Scientist: The target is a BppU N-terminal domain-containing protein: MSFFVVKNRIHLTRGDSAEFDLTIRDRVTGSVFIPGDGDRLTFTLKRFITDKDPVLTKTLGQGIRQEQDSCVLVFLPEDTRHLSCGRYIYEVKLVRGTGYTDTIIPARDFFLERSVMERGTE

The starting nanobody is: QLQLVESGGGLVQAGGSMRLSCAASGTITIYLGGWHRQAPGKQRELVAKIKDDRTRYDDSVKGRFTISRDNTKNTVYLQMNSLKVEDTAVYYCAASGPENIQPRYWGQGTQVTVSS

Folding the sequences together gives this model.
Amino acid sequence: MSFFVVKNRIHLTRGDSAEFDLTIRDRVTGSVFIPGDGDRLTFTLKRFITDKDPVLTKTLGQGIRQEQDSCVLVFLPEDTRHLSCGRYIYEVKLVRGTGYTDTIIPARDFFLERSVMERGTE
Amino acid sequence: QLQLVESGGGLVQAGGSMRLSCAASGTITIYLGGWHRQAPGKQRELVAKIKDDRTRYDDSVKGRFTISRDNTKNTVYLQMNSLKVEDTAVYYCAASGPENIQPRYWGQGTQVTVSS
């Protein structure tokens, strides 16, 4: 298995394809939230939380696929093959059409791991 | 690690019924379960999904297909009734666990062929 998640920490082998099911829950009711028209969902990846520019961003329609009422975070080989392996920080934010903003997944570790089968040495 | 095994596919005449099963190995509780299909020359498409006891269906199968989950058997089912030739495809099971972000696992696929 080239990817897995432990306590919202992501492990991905650099250059691999992966899909992650993203579940958004209402904190009070526990019910699954389904993004509607006008809502934005953003995955942001940084090396350090203080960095101004992310190294990778994914949004609904651009790296996050909506399957009816589910959201799928999609990684393609080209997303990571040029990134250094090591520890990153990611977060997922929801911005409602009203402007209401919620951090769905607070900053968590993202580990980009070297492939055993990689060609070339860096 | 989660492994998914589909079963129940095969040949069936139009108007017939068939039940697909997707068993997950190990002790992982299936929270999201789903069936996708891919006809020759087409992209894989979602057919039915069950998540947090809520079910969703593609419009082309509503009223004919039923997805269900049996957590005591760690298995997701797709009951397919009133089958049509256009339902012919390879059917793939998908599953993931209960947390906010979880890897999606896929089965190998099982062929369903509906003949007229």

All structures and binding outcomes here are computed predictions, not measurements. What does R56D/Y57P do to the binder?

Colleague: It is predicted to be harmless, but brings no gain, so the start remains the incumbent. D56 rests against target Q68 as arginine does, despite the like charge of target D69 nearby. Either residue at 57 only grazes Q68.

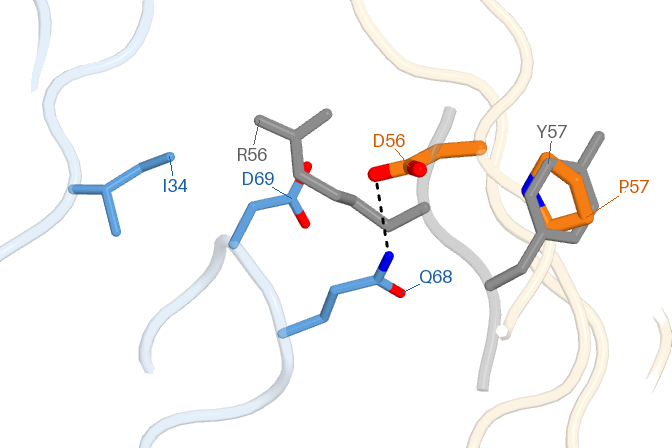
R56D/Y57P near target I34, Q68 and D69, with old side chains gray, new ones orange and target residues blue. These views use one predicted model apiece and draw its polar contacts as dashes; the text follows the consensus of the predictions, so the two can differ.

Scientist: What about Q102N in CDR3?

Colleague: That is predicted to diminish binding. Q102 forms a backbone hydrogen bond with target D21, which doesn't explain why a shorter side chain matters, and the variant cannot be placed reliably.

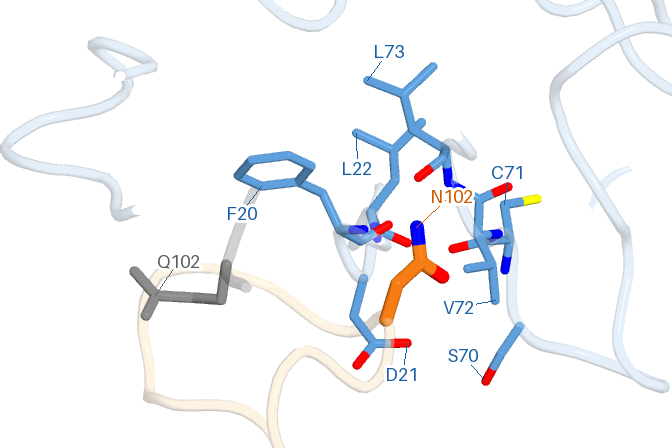
Q102N overlaid on the incumbent's pose, near target F20, D21 and V72.

Scientist: And L32N/N100I?

Colleague: The pair is predicted to be helpful and becomes the incumbent. In CDR1, position 32 leaves target D21 and brushes target T23. In CDR3, I100 loses asparagine's side-chain hydrogen bonds but keeps the backbone bond to T23, and meets target I104 as well as I105. That hydrophobic patch plausibly suits isoleucine, though this step doesn't separate the changes.

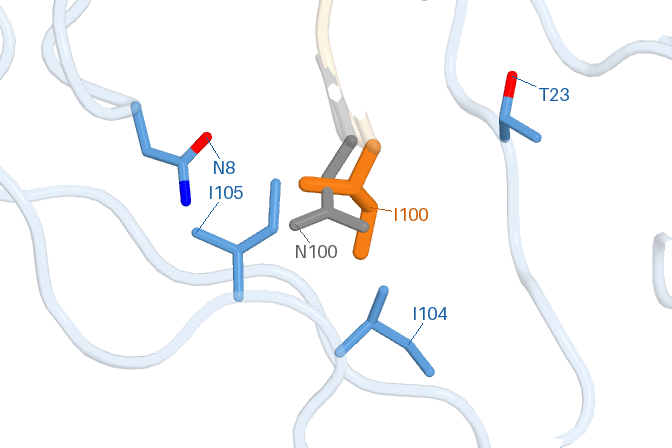
N100I beside target N8, T23, I104 and I105.

Scientist: How does P98Q/R104E fare?

Colleague: It is predicted to be very harmful, leaving no dependable pose. P98 has no lasting contact, but R104 forms salt bridges with target E19, D21 and E67. Those acids would probably repel glutamate, although P98Q may contribute.

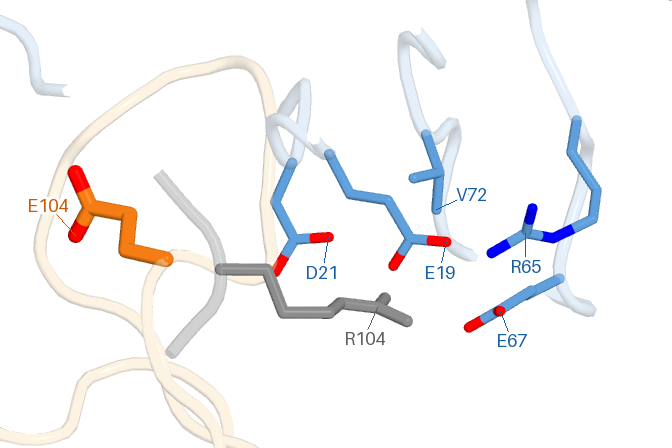
R104E overlaid on the incumbent's pose, near target E19, D21 and E67.

Scientist: What happens with N32K/I100F?

Colleague: This step is predicted to diminish binding sharply. Both side chains grow, one beside target T23 and the other against target I104 and I105. Crowding is possible, but without a trustworthy pose neither can be blamed.

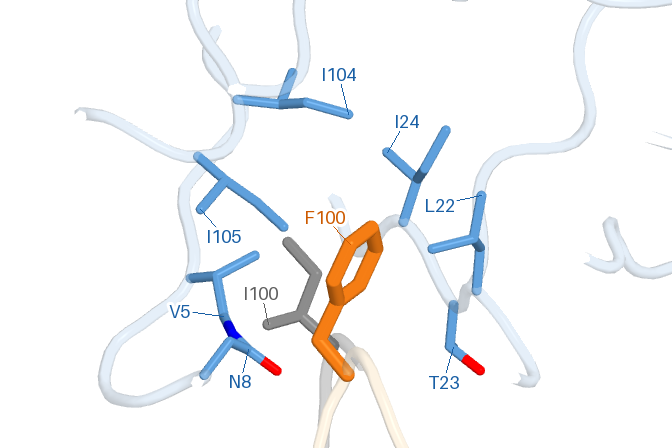
I100F near target T23, I104 and I105.

Scientist: And R54N/R104H?

Colleague: Together they are predicted to be very harmful, and the placement is uncertain. R54 has no stable contact in the incumbent, so suspicion falls on 104. Histidine, shorter and mostly uncharged, would poorly replace arginine among the target's acids.

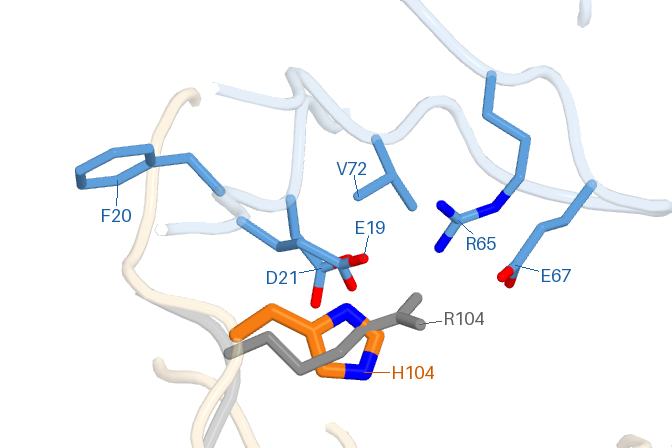
R104H near target E19, D21 and E67.

Scientist: What does K51I do in CDR2?

Colleague: It is predicted to boost binding greatly and is carried forward. Lysine's hydrogen bonds to target T23 and S70 give way to packing against target D69 and S70. Binder N32 now hydrogen-bonds to T23, while binder R54 gains a salt bridge to D69 and binder R56 leans on it. The compact side chain may let its neighbours settle closer.

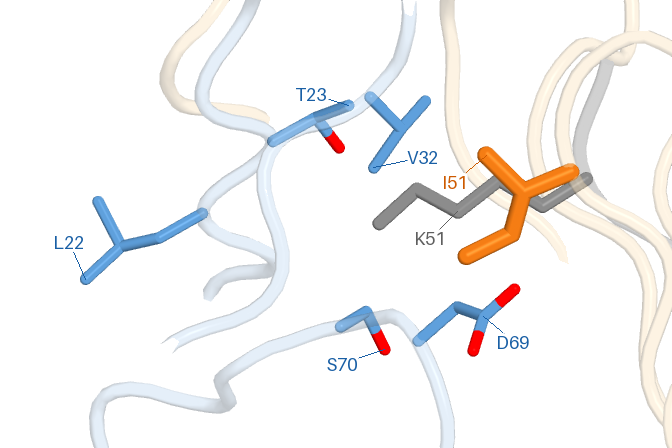
K51I beside target T23, D69 and S70.

Scientist: How about N32L/I51P?

Colleague: The combination is predicted to be very harmful. L32 loses the hydrogen bond to target T23, and P51 hardly reaches target D69. Binder R54 loses its salt bridge to D69, and binder K49 its bond to target E67's backbone. Proline may distort CDR2, but leucine could also be responsible.

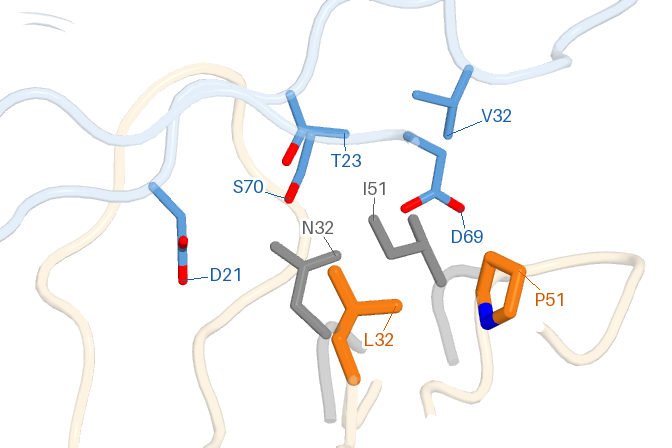
N32L/I51P near target T23, D69 and S70.

Scientist: And I100F/P103R?

Colleague: These are predicted to diminish binding severely. F100 keeps isoleucine's contacts and adds others. R103 keeps target F20 but loses proline's packing against target F3, F4 and V5, and binder I101 and Y105 shed contacts too. A long, charged side chain probably suits that hydrophobic surface poorly, though its effect isn't isolated.

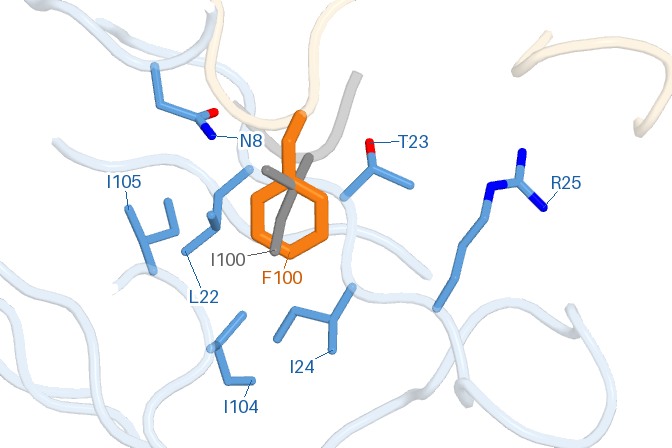
I100F among target T23, I24, I104 and I105.

Scientist: What comes of R56H/S96Y?

Colleague: It is predicted to be highly harmful, with no reliable pose. In the incumbent, R56 forms a salt bridge with target D69, and S96 hydrogen-bonds to target D21. Since 56 tolerates aspartate in the first step, bulky tyrosine at 96 seems the likelier problem.

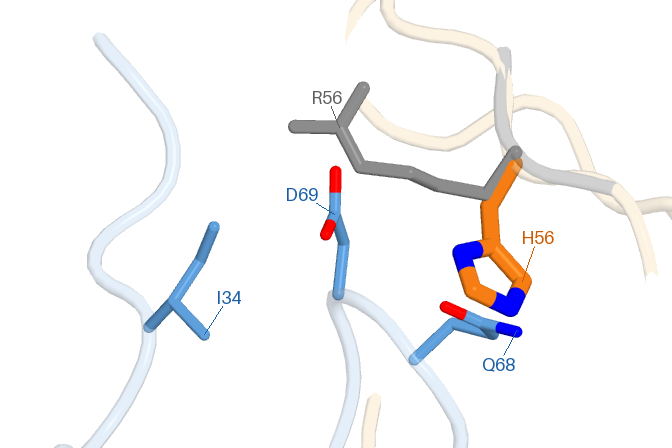
R56H overlaid on the incumbent's pose, near target Q68 and D69.

Scientist: What about R54F/I101N?

Colleague: This pair is predicted to diminish binding greatly, and the pose shifts. I101 nestles among target N8, I10, F20, L22 and I105, whereas asparagine retains only N8. F54 trades the salt bridge with target D69 for contact with target S31 and V32. Losing either the hydrophobic anchor or the charge pair could matter.

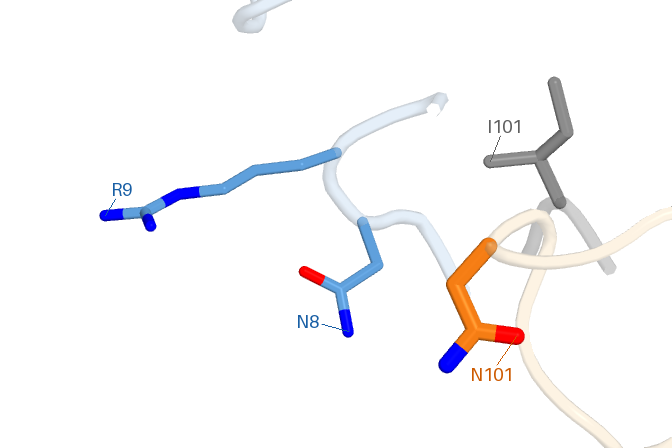
I101N near target N8 and R9, with the old binder overlaid on the new pose.

Scientist: And Y31E in CDR1?

Colleague: The change is predicted to be harmless, and the incumbent stays. A salt bridge replaces tyrosine's hydrogen bond and packing with target R25, while binder K49 loses its bond to target E67's backbone. The trade appears even.

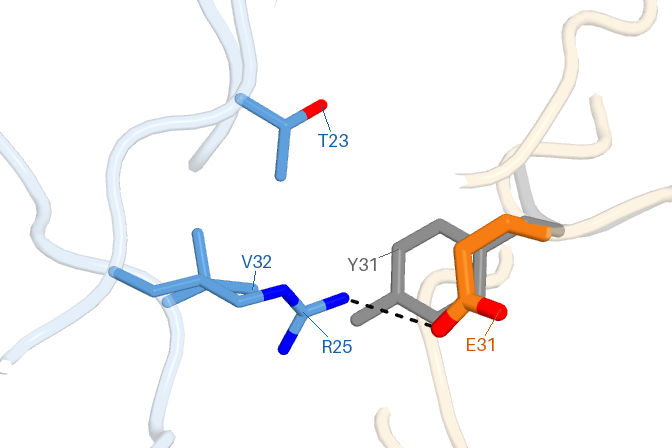
Y31E beside target T23, R25 and V32.

Scientist: How does I100T/Q102N do?

Colleague: It is predicted to be very harmful, with no credible pose. The incumbent's residues pair their backbones with target T23 and D21. Q102N is already unfavorable alone, and threonine probably offers target I104 and I105 less hydrophobic surface.

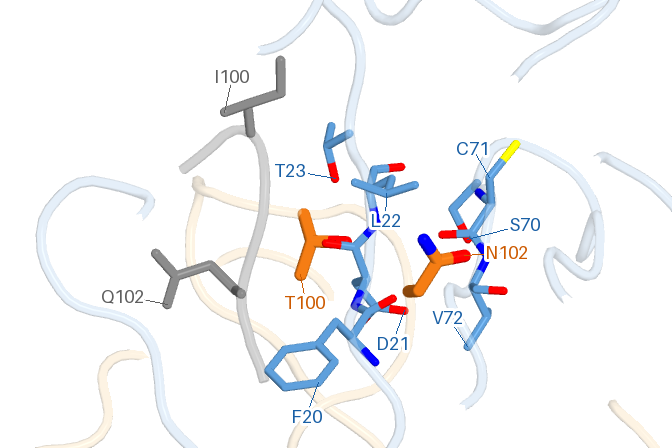
I100T/Q102N overlaid on the incumbent's pose, near target D21, L22 and T23.

Scientist: What about E99G in CDR3?

Colleague: Glycine here is predicted to boost binding and joins the incumbent. Either residue only skims target T23, and binder K49 loses its bond to target E67's backbone, so contacts don't explain the gain. Glycine might ease the loop's turn.

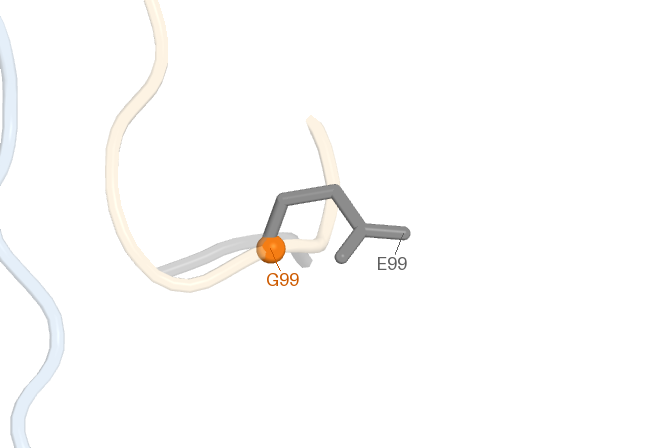
E99G, with no target residue close enough to draw.

Scientist: And N32L alone?

Colleague: It is predicted to diminish binding sharply. The hydrogen bond to target T23 disappears, leucine finds no steady partner, and the binder sits differently. This isolates position 32 and suggests that its small polar side chain helps hold the present pose.

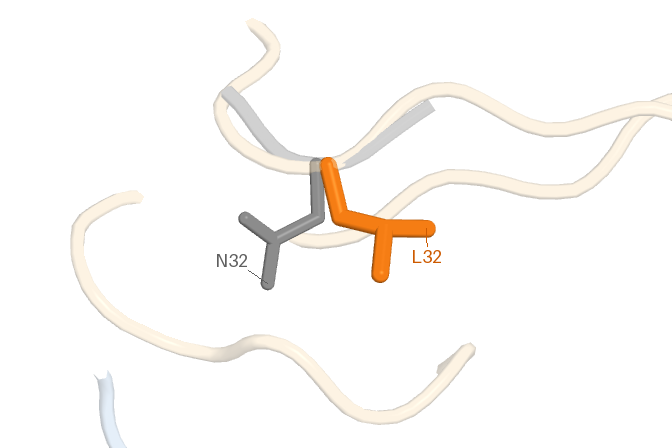
N32L, with the old binder overlaid on the new pose and no target residue close enough to draw.

Scientist: How does S96T/I101L turn out?

Colleague: The step is predicted to be very harmful, and no convincing pose emerges. S96 hydrogen-bonds to target D21, while I101 fits among target I10, F20, L22 and I105. Both changes preserve the chemistry but alter the shape, so at least one site may be a tight fit.

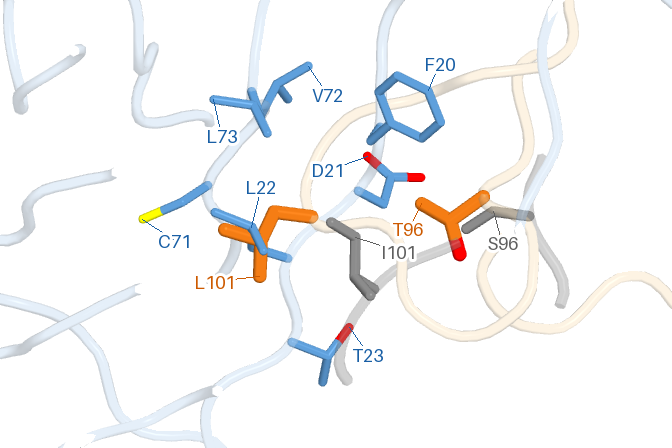
S96T/I101L overlaid on the incumbent's pose, near target F20, D21 and L22.

Scientist: What does I28G/Y31G do?

Colleague: This CDR1 pair is predicted to be helpful and is kept. Position 28 has no stable contact before or after, and G31 gives up the hydrogen bond to target R25. Binder K49 regains its bond to target E67's backbone, but that bond tracks outcomes poorly, so the cause is unclear.

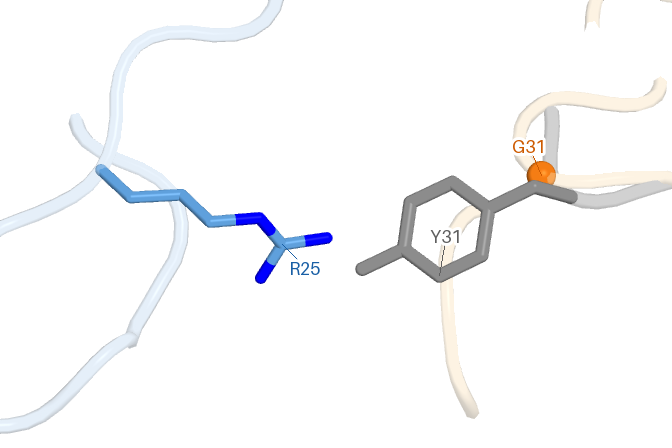
Y31G near target R25.

Scientist: And Y57T?

Colleague: It is predicted to be harmless, leaving the incumbent in place. Threonine, like tyrosine, only brushes target Q68, so this position probably contributes little.

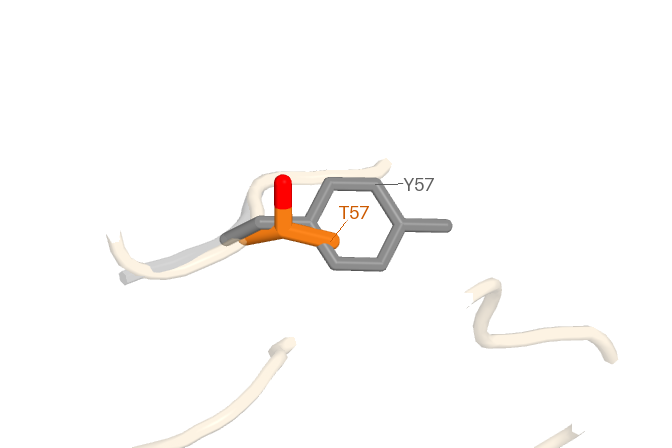
Y57T, with no target residue close enough to draw.

Scientist: Which design is best overall?

Colleague: The one carrying I28G/Y31G/L32N/K51I/E99G/N100I. It is predicted to bind far better than the start, with a confidently modelled interface. Its sequence is: QLQLVESGGGLVQAGGSMRLSCAASGTGTIGNGGWHRQAPGKQRELVAKIIDDRTRYDDSVKGRFTISRDNTKNTVYLQMNSLKVEDTAVYYCAASGPGIIQPRYWGQGTQVTVSS

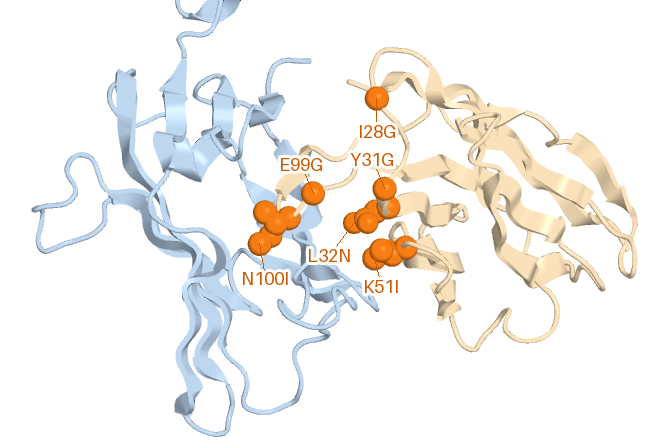
The final complex, with the target pale blue, the binder pale orange and side chains that differ from the start as orange spheres.

Scientist: So what does this target want from a binder?

Colleague: The predictions favor a CDR3 whose backbone at 100, 102 and 104 pairs with target T23, D21 and E19. Binder I100, I101 and P103 cover hydrophobic target surface, R104 meets the acids E19, D21 and E67, and small S96 hydrogen-bonds to D21. These side-chain preferences are inferred from paired changes.

Single changes support asparagine at 32 beside target T23, isoleucine at 51 against target D69, glycine at 99 and glutamine over asparagine at 102. Around them, binder K49, R54 and R56 offer positive charge to target E67 and D69, while binder positions 28, 31 and 57 seem permissive. The predictions argue against removing the positive charge at 104, adding bulk at 96, putting polar or charged side chains at 101 or 103, and returning to leucine at 32.